A binder at this site had to cover nonpolar and aromatic side chains spread across several β-strands, while accommodating exposed backbone groups and polar residues that would otherwise hydrogen-bond to water. The target was a dockerin domain-containing protein from Paenibacillus, possibly a single domain of it. All structures were predicted, and every binding verdict came from scoring their interfaces rather than from measurement.

Target sequence: MIDRIKAVSFKDLNQDGRTDIIIIADYITGVNAHGIERLPVAGIYFQKKDNTYTTLPELDKSINQTGHNRTLQNIIQYVSKQRINM

Starting binder, a 93-residue minibinder: SKKAKARYDNMKFSVMFLAKAIVMLIQKLQKSGGKDPEKLAREVVNEIYDEMLDKLGPYLSEKEVKKVADKIFELLMELVEALNGGPIPIEWN

Folding the sequences together gives this model.
């Protein structure tokens, strides 16, 4: 279950002159003896020339699996190394 | 496993709908000049609800899909507060 928005960024991530969107949300995965279990989940939405947004599912998966999904700065640094063209 | 994949797909679609709702709300706020954000947030959730039933329906009951939609609305209102200097960190380029 989605719990809350942890962070949002509006930034030109792929340097194409269009503002992109980064979202980090907390997702409740369960409850244990120590309390509620939460997992940060990041998604990136690249703005296209027609002002619609698209995602790169393998990029999102990579960010989430490598643990870069915890802060906006970690995501921004990770994506900057990927040289993504839209 | 089917259970693990179903849980992953539920999480994936739930976050996807939150992101879609955020984008739609921002676009509506830009067009309206920021007027009546609660009404616009409700419109966004209403506009995506049928797609939510379609994509989440294999994993969730209609009652549970309604709970996700209500949660997205609550989070959109938190985003409005953050745009006005609330607790959610927002960075602009």
């Amino acid at each position: 279950m989605i719990d809350r928005i942890k962070a949002v960024s509006f930034k030109d991530l792929n340097q194409d002159g269009r503002t992109d969107i980064i979202i980090i949300a907390d997702y409740i995965t369960g409850v244990n003896a120590h309390g509620i279990e939460r997992l940060p989940v990041a998604g990136i939405y690249f703005q296209k020339k027609d002002n619609t947004y698209t995602t790169l599912p393998e990029l999102d998966k990579s960010i989430n699996q490598t643990g870069h999904n915890r802060t906006l700065q970690n995501i921004i640094q990770y994506v900057s190394k990927q040289r993504i063209n839209m | 496993s089917k259970k693990a994949k179903a849980r992953y797909d539920n999480m994936k679609f739930s976050v996807m709908f939150l992101a879609k709702a955020i984008v739609m709300l921002i676009q509506k706020l830009q067009k309206s000049g920021g007027k009546d954000p609660e009404k616009l947030a409700r419109e966004v959730v209403n506009e995506i609800y049928d797609e939510m039933l379609d994509k989440l329906g294999p994993y969730l009951s209609e009652k549970e899909v309604k709970k996700v939609a209500d949660k997205i609305f609550e989070l959109l209102m938190e985003l409005v507060e953050a745009l006005n200097g609330g607790p959610i960190p927002i960075e602009w380029n």

Each mutant was made by editing the parent, meaning the best binder up to that point. Edits were carried forward only where stated.

## Mutant 1: Ile26 to Val

Ile26, in the binder's first helix, rested against target Phe10. Shortening it to Val was predicted to be harmless. Val still reached the ring, suggesting that the extra carbon of Ile contributed little.

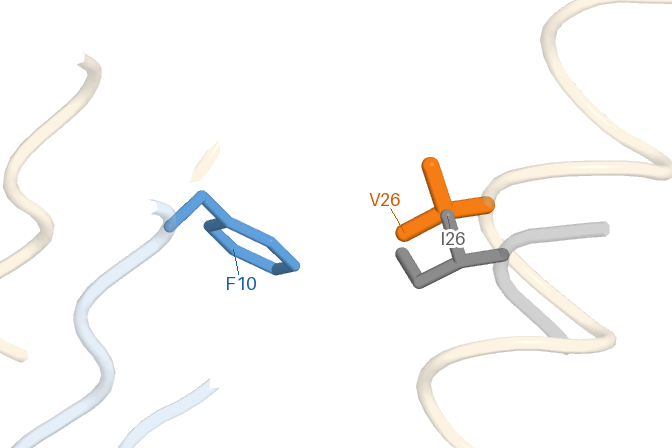
Ile26 to Val beside target Phe10, with the old side chain in gray, the new one in orange and the target in blue. The close-ups each come from a single predicted structure, whose polar contacts are dashed; a bond that most other predictions lack is treated as absent in the text.

## Mutant 2: Lys71 to His, Pro89 to Trp

Lys71, in the third helix, lay along target Met1, Ile2 and Asp3 and hydrogen-bonded to the Asp3 backbone. Loop residue Pro89 touched target Lys6 and Ala7 and paired its backbone with Val8. The mutant was far inferior by the score. It could not be placed on the target with confidence, so its contacts were unknown and neither edit could be singled out.

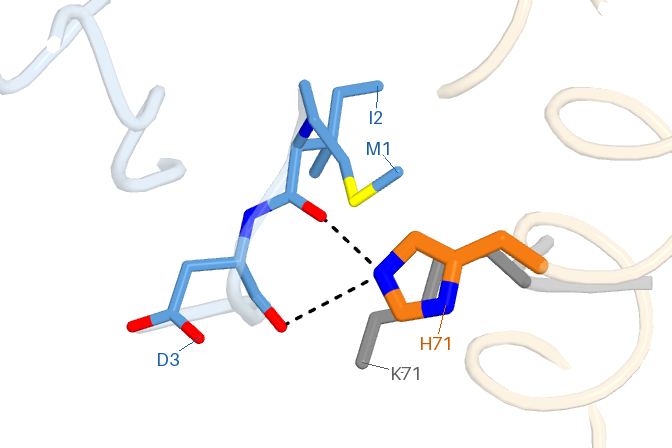
Lys71 to His, with target Met1, Ile2 and Asp3.

## Mutant 3: Met11 to His

Met11, in the first helix, nestled among target Tyr27, Leu39 and Val41. Predicted affinity decreased with His. Only the Tyr27 contact survived, and binder Lys71 also lost target Met1. A rigid, polar ring probably suited this greasy patch less well than flexible Met.

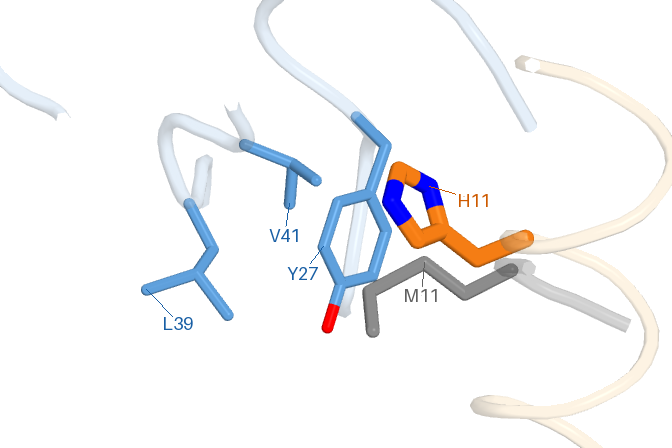
Met11 to His near target Tyr27, Leu39 and Val41.

## Mutant 4: Lys12 to Tyr

Lys12, in the first helix, had no lasting contact with the target. Tyr was predicted to boost binding greatly, and this mutant became the parent. The ring lay against Pro57 and Asp60 of a target helix, with a hydrogen bond to Asp60. Binder Tyr8 gained contact with target Lys61 and a hydrogen bond to Asn64, and binder Val15 reached target Ala25, although binder Ile22 loosened from target Ile23. Tyr apparently widened the interface by offering both a broad ring and a hydroxyl suited to a carboxylate.

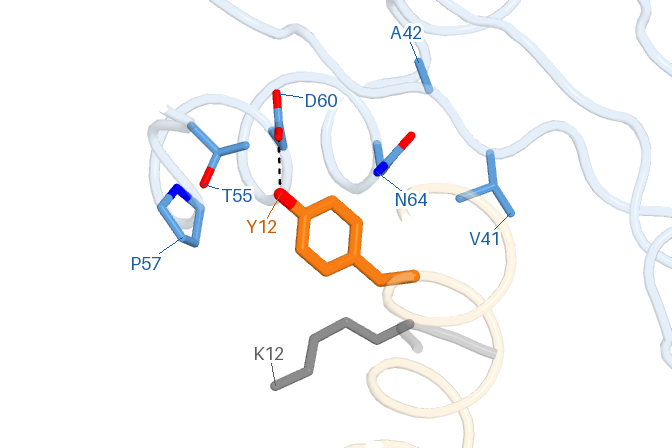
Lys12 to Tyr amid target Val41, Ala42, Thr55, Pro57, Asp60 and Asn64.

## Mutant 5: Met11 to Val

In the new parent, Met11 touched target Tyr27 and Val41. Val was predicted to destabilize the complex. Both contacts remained, so they did not explain the result. Considered alongside His, it suggested that the position needed length and flexibility as well as nonpolar character.

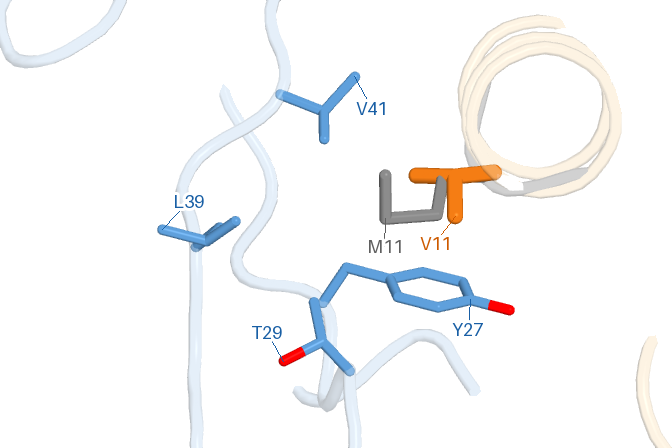
Met11 to Val, shown with target Tyr27, Thr29, Leu39 and Val41.

## Mutant 6: Arg7 to Glu

Arg7, in the first helix, only grazed target Thr29. Reversing its charge left predicted affinity about the same. Glu made no persistent contact, as might be expected at the rim of an interface.

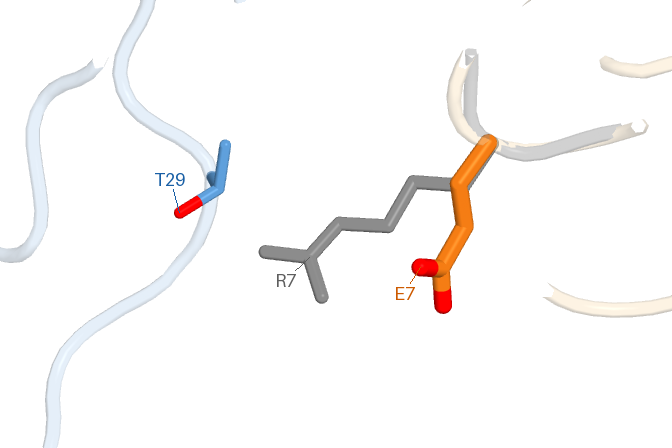
Arg7 to Glu near target Thr29.

## Mutant 7: Met16 to Arg, Glu91 to Ile

Met16, in the first helix, covered target Gly43, Tyr45 and Thr55 and made a backbone hydrogen bond to Tyr45. Glu91, in the binder's strand, paired with the backbone of target Phe10. Together the edits were predicted to diminish binding sharply.

Arg16 merely brushed target Tyr45, which binder Lys20 lost, and target Ile23 traded binder Leu18 for Ile22. Ile91 paired with the backbones of target Val8 and Phe10 and touched Leu72. With strand pairing intact, a charge in Met's close-fitting site seemed the likelier cause, though it was not isolated.

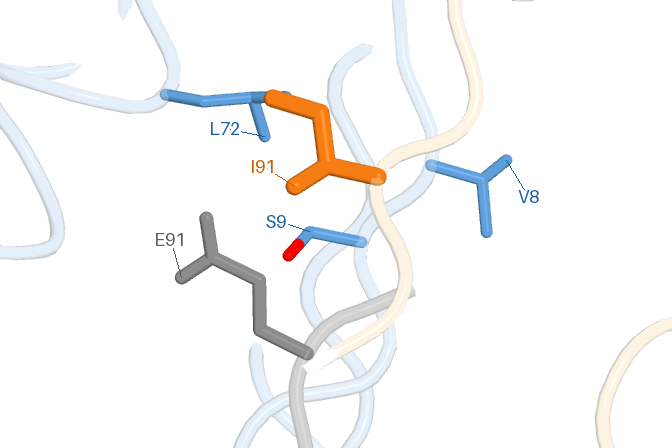
Glu91 to Ile with target Val8, Ser9 and Leu72, the old binder superimposed on the new pose.

## Mutant 8: Trp92 to Glu

Trp92, in the binder's strand, made only glancing contact with target Phe10 in this parent. The mutant was comparable by the score. Glu found no regular partner, so the large indole was probably dispensable.

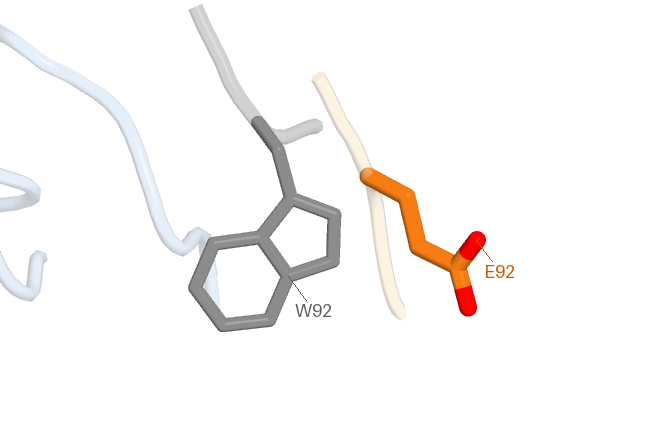
Trp92 to Glu, with the old binder overlaid on the new pose.

## Mutant 9: Arg7 to His

This edit put a ring in place of Arg7, which skimmed target Thr29. It was predicted to be harmless. His touched Thr29 just as lightly, again suggesting little preference for charge or shape here.

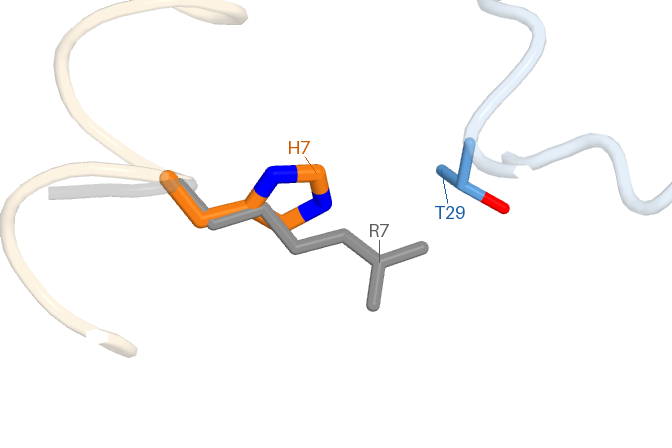
Arg7 to His alongside target Thr29.

## Mutant 10: Tyr8 to Phe

Tyr8, in the first helix, leaned on target Lys61 and Asn64 and hydrogen-bonded to the latter. Removing its hydroxyl was predicted to be harmful. Phe kept both neighbors but lost the bond, which a new one between binder Glu91 and target Ser9 did not offset. The hydroxyl therefore seemed to matter in its own right.

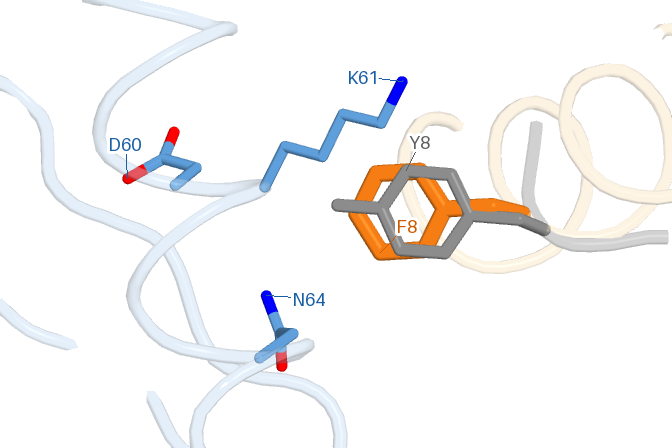
Tyr8 to Phe facing target Asp60, Lys61 and Asn64.

## Mutant 11: Met11 to Lys, Lys71 to His

Met11 contacted target Tyr27 and Val41, while Lys71 spanned target Met1 to Asp3 and bonded to the Asp3 backbone. Predicted affinity decreased steeply.

Lys11 kept only target Tyr27, and His71 only target Ile2, bonding to its backbone. Binder Val68 lost target Met1 and binder Leu75 lost target Arg4 and Ile5, although the first helix gained contacts with target Ile2 and Ile5. Charge on a nonpolar patch and a loosened third helix may both have contributed.

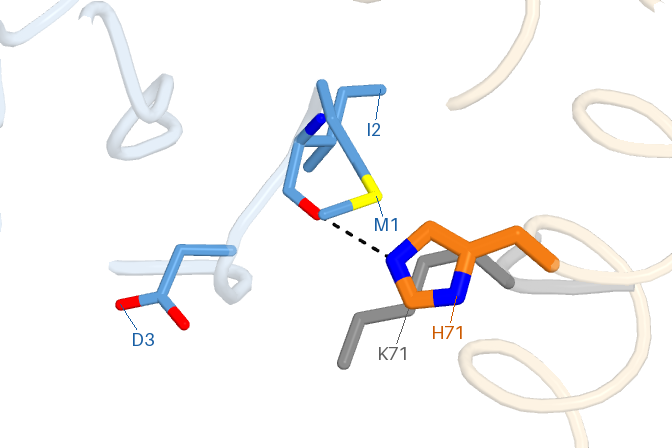
Lys71 to His beside target Met1, Ile2 and Asp3.

## Mutant 12: Ile22 to His

Ile22, in the first helix, sat loosely among target Ile5, Val8, Phe10 and Ile23. His was inferior by the score. It settled on target Ile5, which binder Leu75 lost. The strand pairing also rearranged: target Phe10 bonded to binder Ile90 instead of Glu91, and target Val8 to binder Trp92. A polar ring in this nonpolar hollow may have disturbed the neighboring strand.

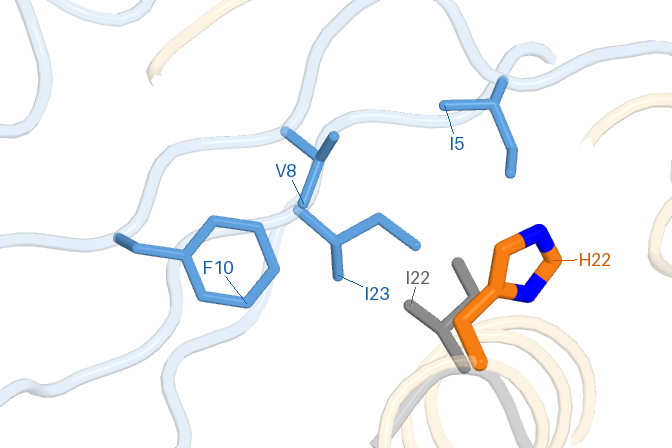
Ile22 to His among target Ile5, Val8, Phe10 and Ile23.

## Mutant 13: Leu75 to Phe

Leu75, in the third helix, pressed against target Ile2, Arg4 and Ile5. Phe was predicted to destabilize the complex. It kept those partners and added target Asp3, but binder Lys71 lost target Ile2 and Asp3, including its hydrogen bond. The ring probably crowded out the lysine, outweighing contacts gained by binder Val15 and Leu18.

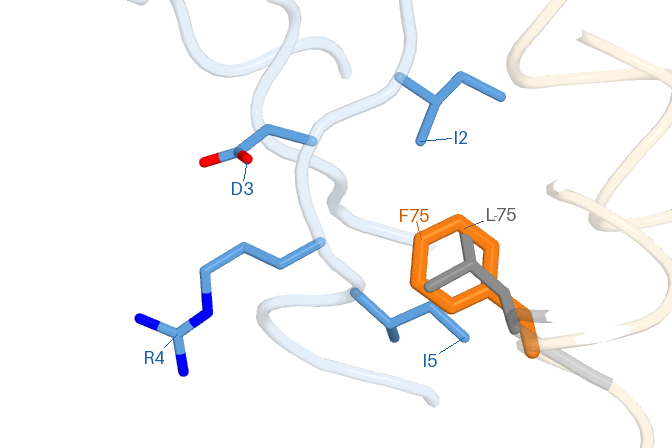
Leu75 to Phe against target Ile2, Asp3, Arg4 and Ile5.

## Mutant 14: Ile26 to Thr, Leu79 to Phe

Ile26 touched target Phe10, whereas Leu79, in the third helix, had no consistent target contact. The pair was predicted to stabilize the complex, and both edits passed into the parent. Phe79 reached target Val8 and Phe10, Thr26 only grazed Phe10, and binder Val23 gained target Tyr45. The larger ring plausibly bridged a nonpolar gap, but neither edit was tested alone.

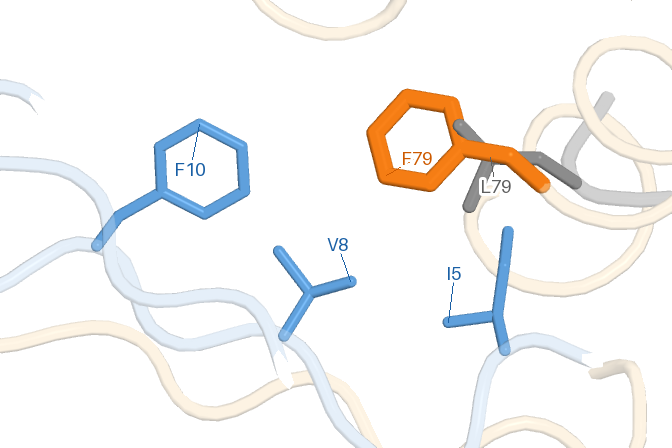
Leu79 to Phe with target Ile5, Val8 and Phe10.

## Mutant 15: Ser14 to Pro, Ala82 to Ser

Ser14, in the first helix, met target Ile2, while Ala82, in the third, had no stable target partner. Predicted affinity hardly changed. Pro kept the Ile2 contact and Ser82 stayed unengaged. Binder Lys71 lost target Ile2, but binder Asn10 made a backbone hydrogen bond to target Tyr27, and binder Leu18 and Thr26 settled on target Ile5 and Phe10, respectively. These gains may have balanced proline's usual cost in a helix.

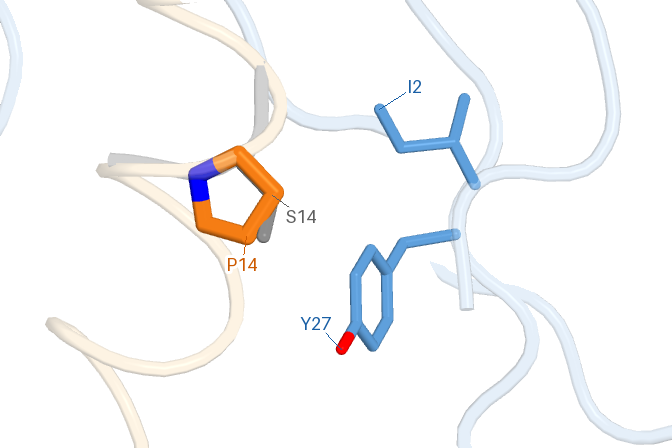
Ser14 to Pro near target Ile2 and Tyr27.

## Mutant 16: Met16 to Leu, Leu75 to Phe

Met16 lay over target Gly43, Tyr45 and Thr55, and Leu75 over target Ile2, Arg4 and Ile5. The combination was predicted to be very harmful. Leu16 lost target Gly43 and the backbone bond to Tyr45, and with Phe75 present, binder Lys71 again lost its bond to target Asp3. Phe75 alone had cost less in an earlier parent, suggesting that branched Leu was an imperfect substitute for slender Met.

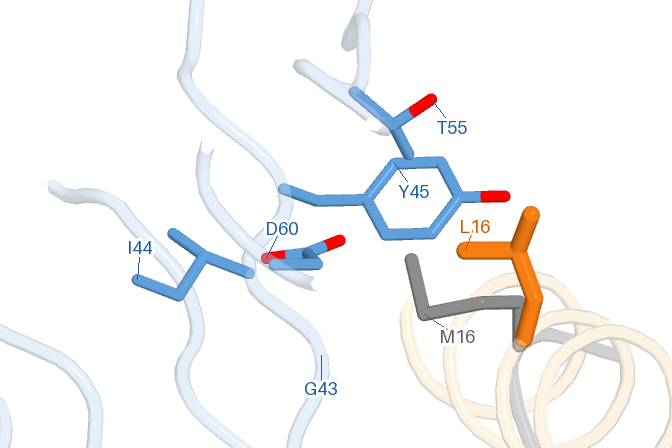
Met16 to Leu amid target Gly43, Ile44, Tyr45, Thr55 and Asp60.

## Mutant 17: Asp9 to Glu, Ala19 to Ile

In the first helix, Asp9 had no sustained target contact, and Ala19 fitted against target Ile23 and Tyr45. The edits were predicted to diminish binding. Glu9 remained free, while Ile19 added target Gly43 and binder Met16 lost both that residue and its bond to target Tyr45. Competition for space was a plausible cause, although Glu9 could not be excluded.

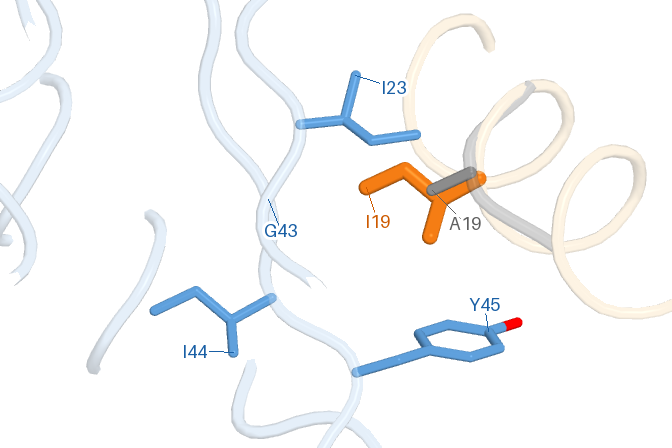
Ala19 to Ile beside target Ile23, Gly43, Ile44 and Tyr45.

## Mutant 18: Leu18 to Phe

Leu18, in the first helix, bridged target Ile2 and Ile23. With Phe, predicted affinity decreased. The ring exchanged target Ile2 for Ile5 and kept Ile23, which binder Ile22 also reached. Since both side chains are nonpolar, shape was the likely difference.

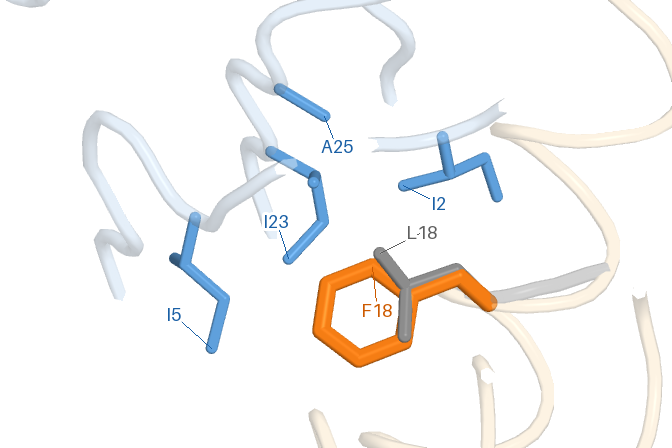
Leu18 to Phe among target Ile2, Ile5, Ile23 and Ala25.

## Mutant 19: Ala82 to Ser

Ala82, which lacked a regular target contact, was now edited alone. The mutant was level with the parent by the score. Ser likewise stayed off the target, probably explaining the indifference, while binder Leu18 gained target Ile5 and binder Val23 lost target Tyr45.

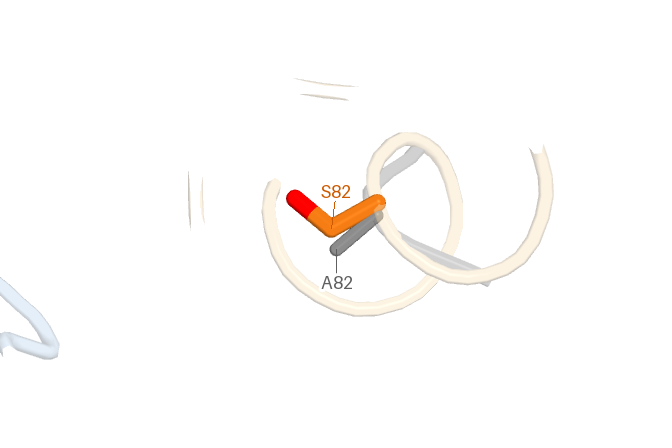
Ala82 to Ser in the binder.

## The resulting design and the target's preferences

Mutant 14 was the best overall, carrying Lys12 to Tyr, Ile26 to Thr and Leu79 to Phe. It was far superior to the start by the score, and its interface was predicted with confidence.

Final sequence: SKKAKARYDNMYFSVMFLAKAIVMLTQKLQKSGGKDPEKLAREVVNEIYDEMLDKLGPYLSEKEVKKVADKIFELLMEFVEALNGGPIPIEWN

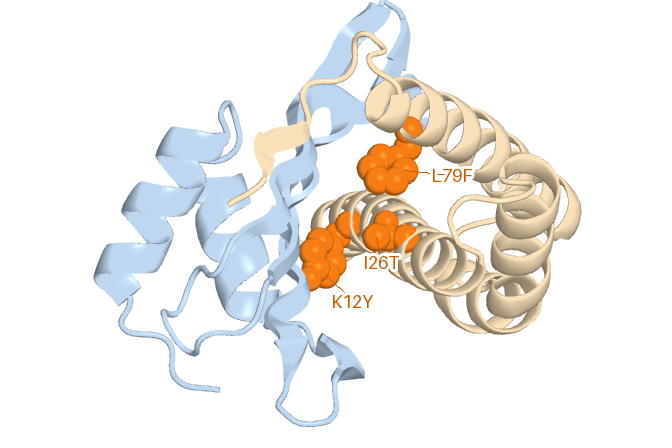
The final complex, with the target pale blue, the binder pale orange and the side chains that differ from the start as orange spheres.

The predictions favored a closely fitted nonpolar face on the binder's first helix: flexible Met at 11 and probably 16, aliphatic Leu18 and Ile22, and probably a small residue at 19. Beside that face, they favored Tyr at 8 and 12, hydrogen-bonded to target Asn64 and Asp60, respectively.

In the binder's third helix, the preferred arrangement had Lys71 reaching the target Asp3 backbone, Leu75 leaving it room, and Phe79, introduced together with Thr26, covering target Val8 and Phe10. The binder's terminal strand and its flanking residues paired with those same target residues through the backbone. Binder positions 7, 82 and 92 tolerated the edits tried. The predictions disfavored polar or charged groups on the nonpolar face, removal of the Tyr8 hydroxyl, and extra bulk at already occupied binder positions such as 18 and 75.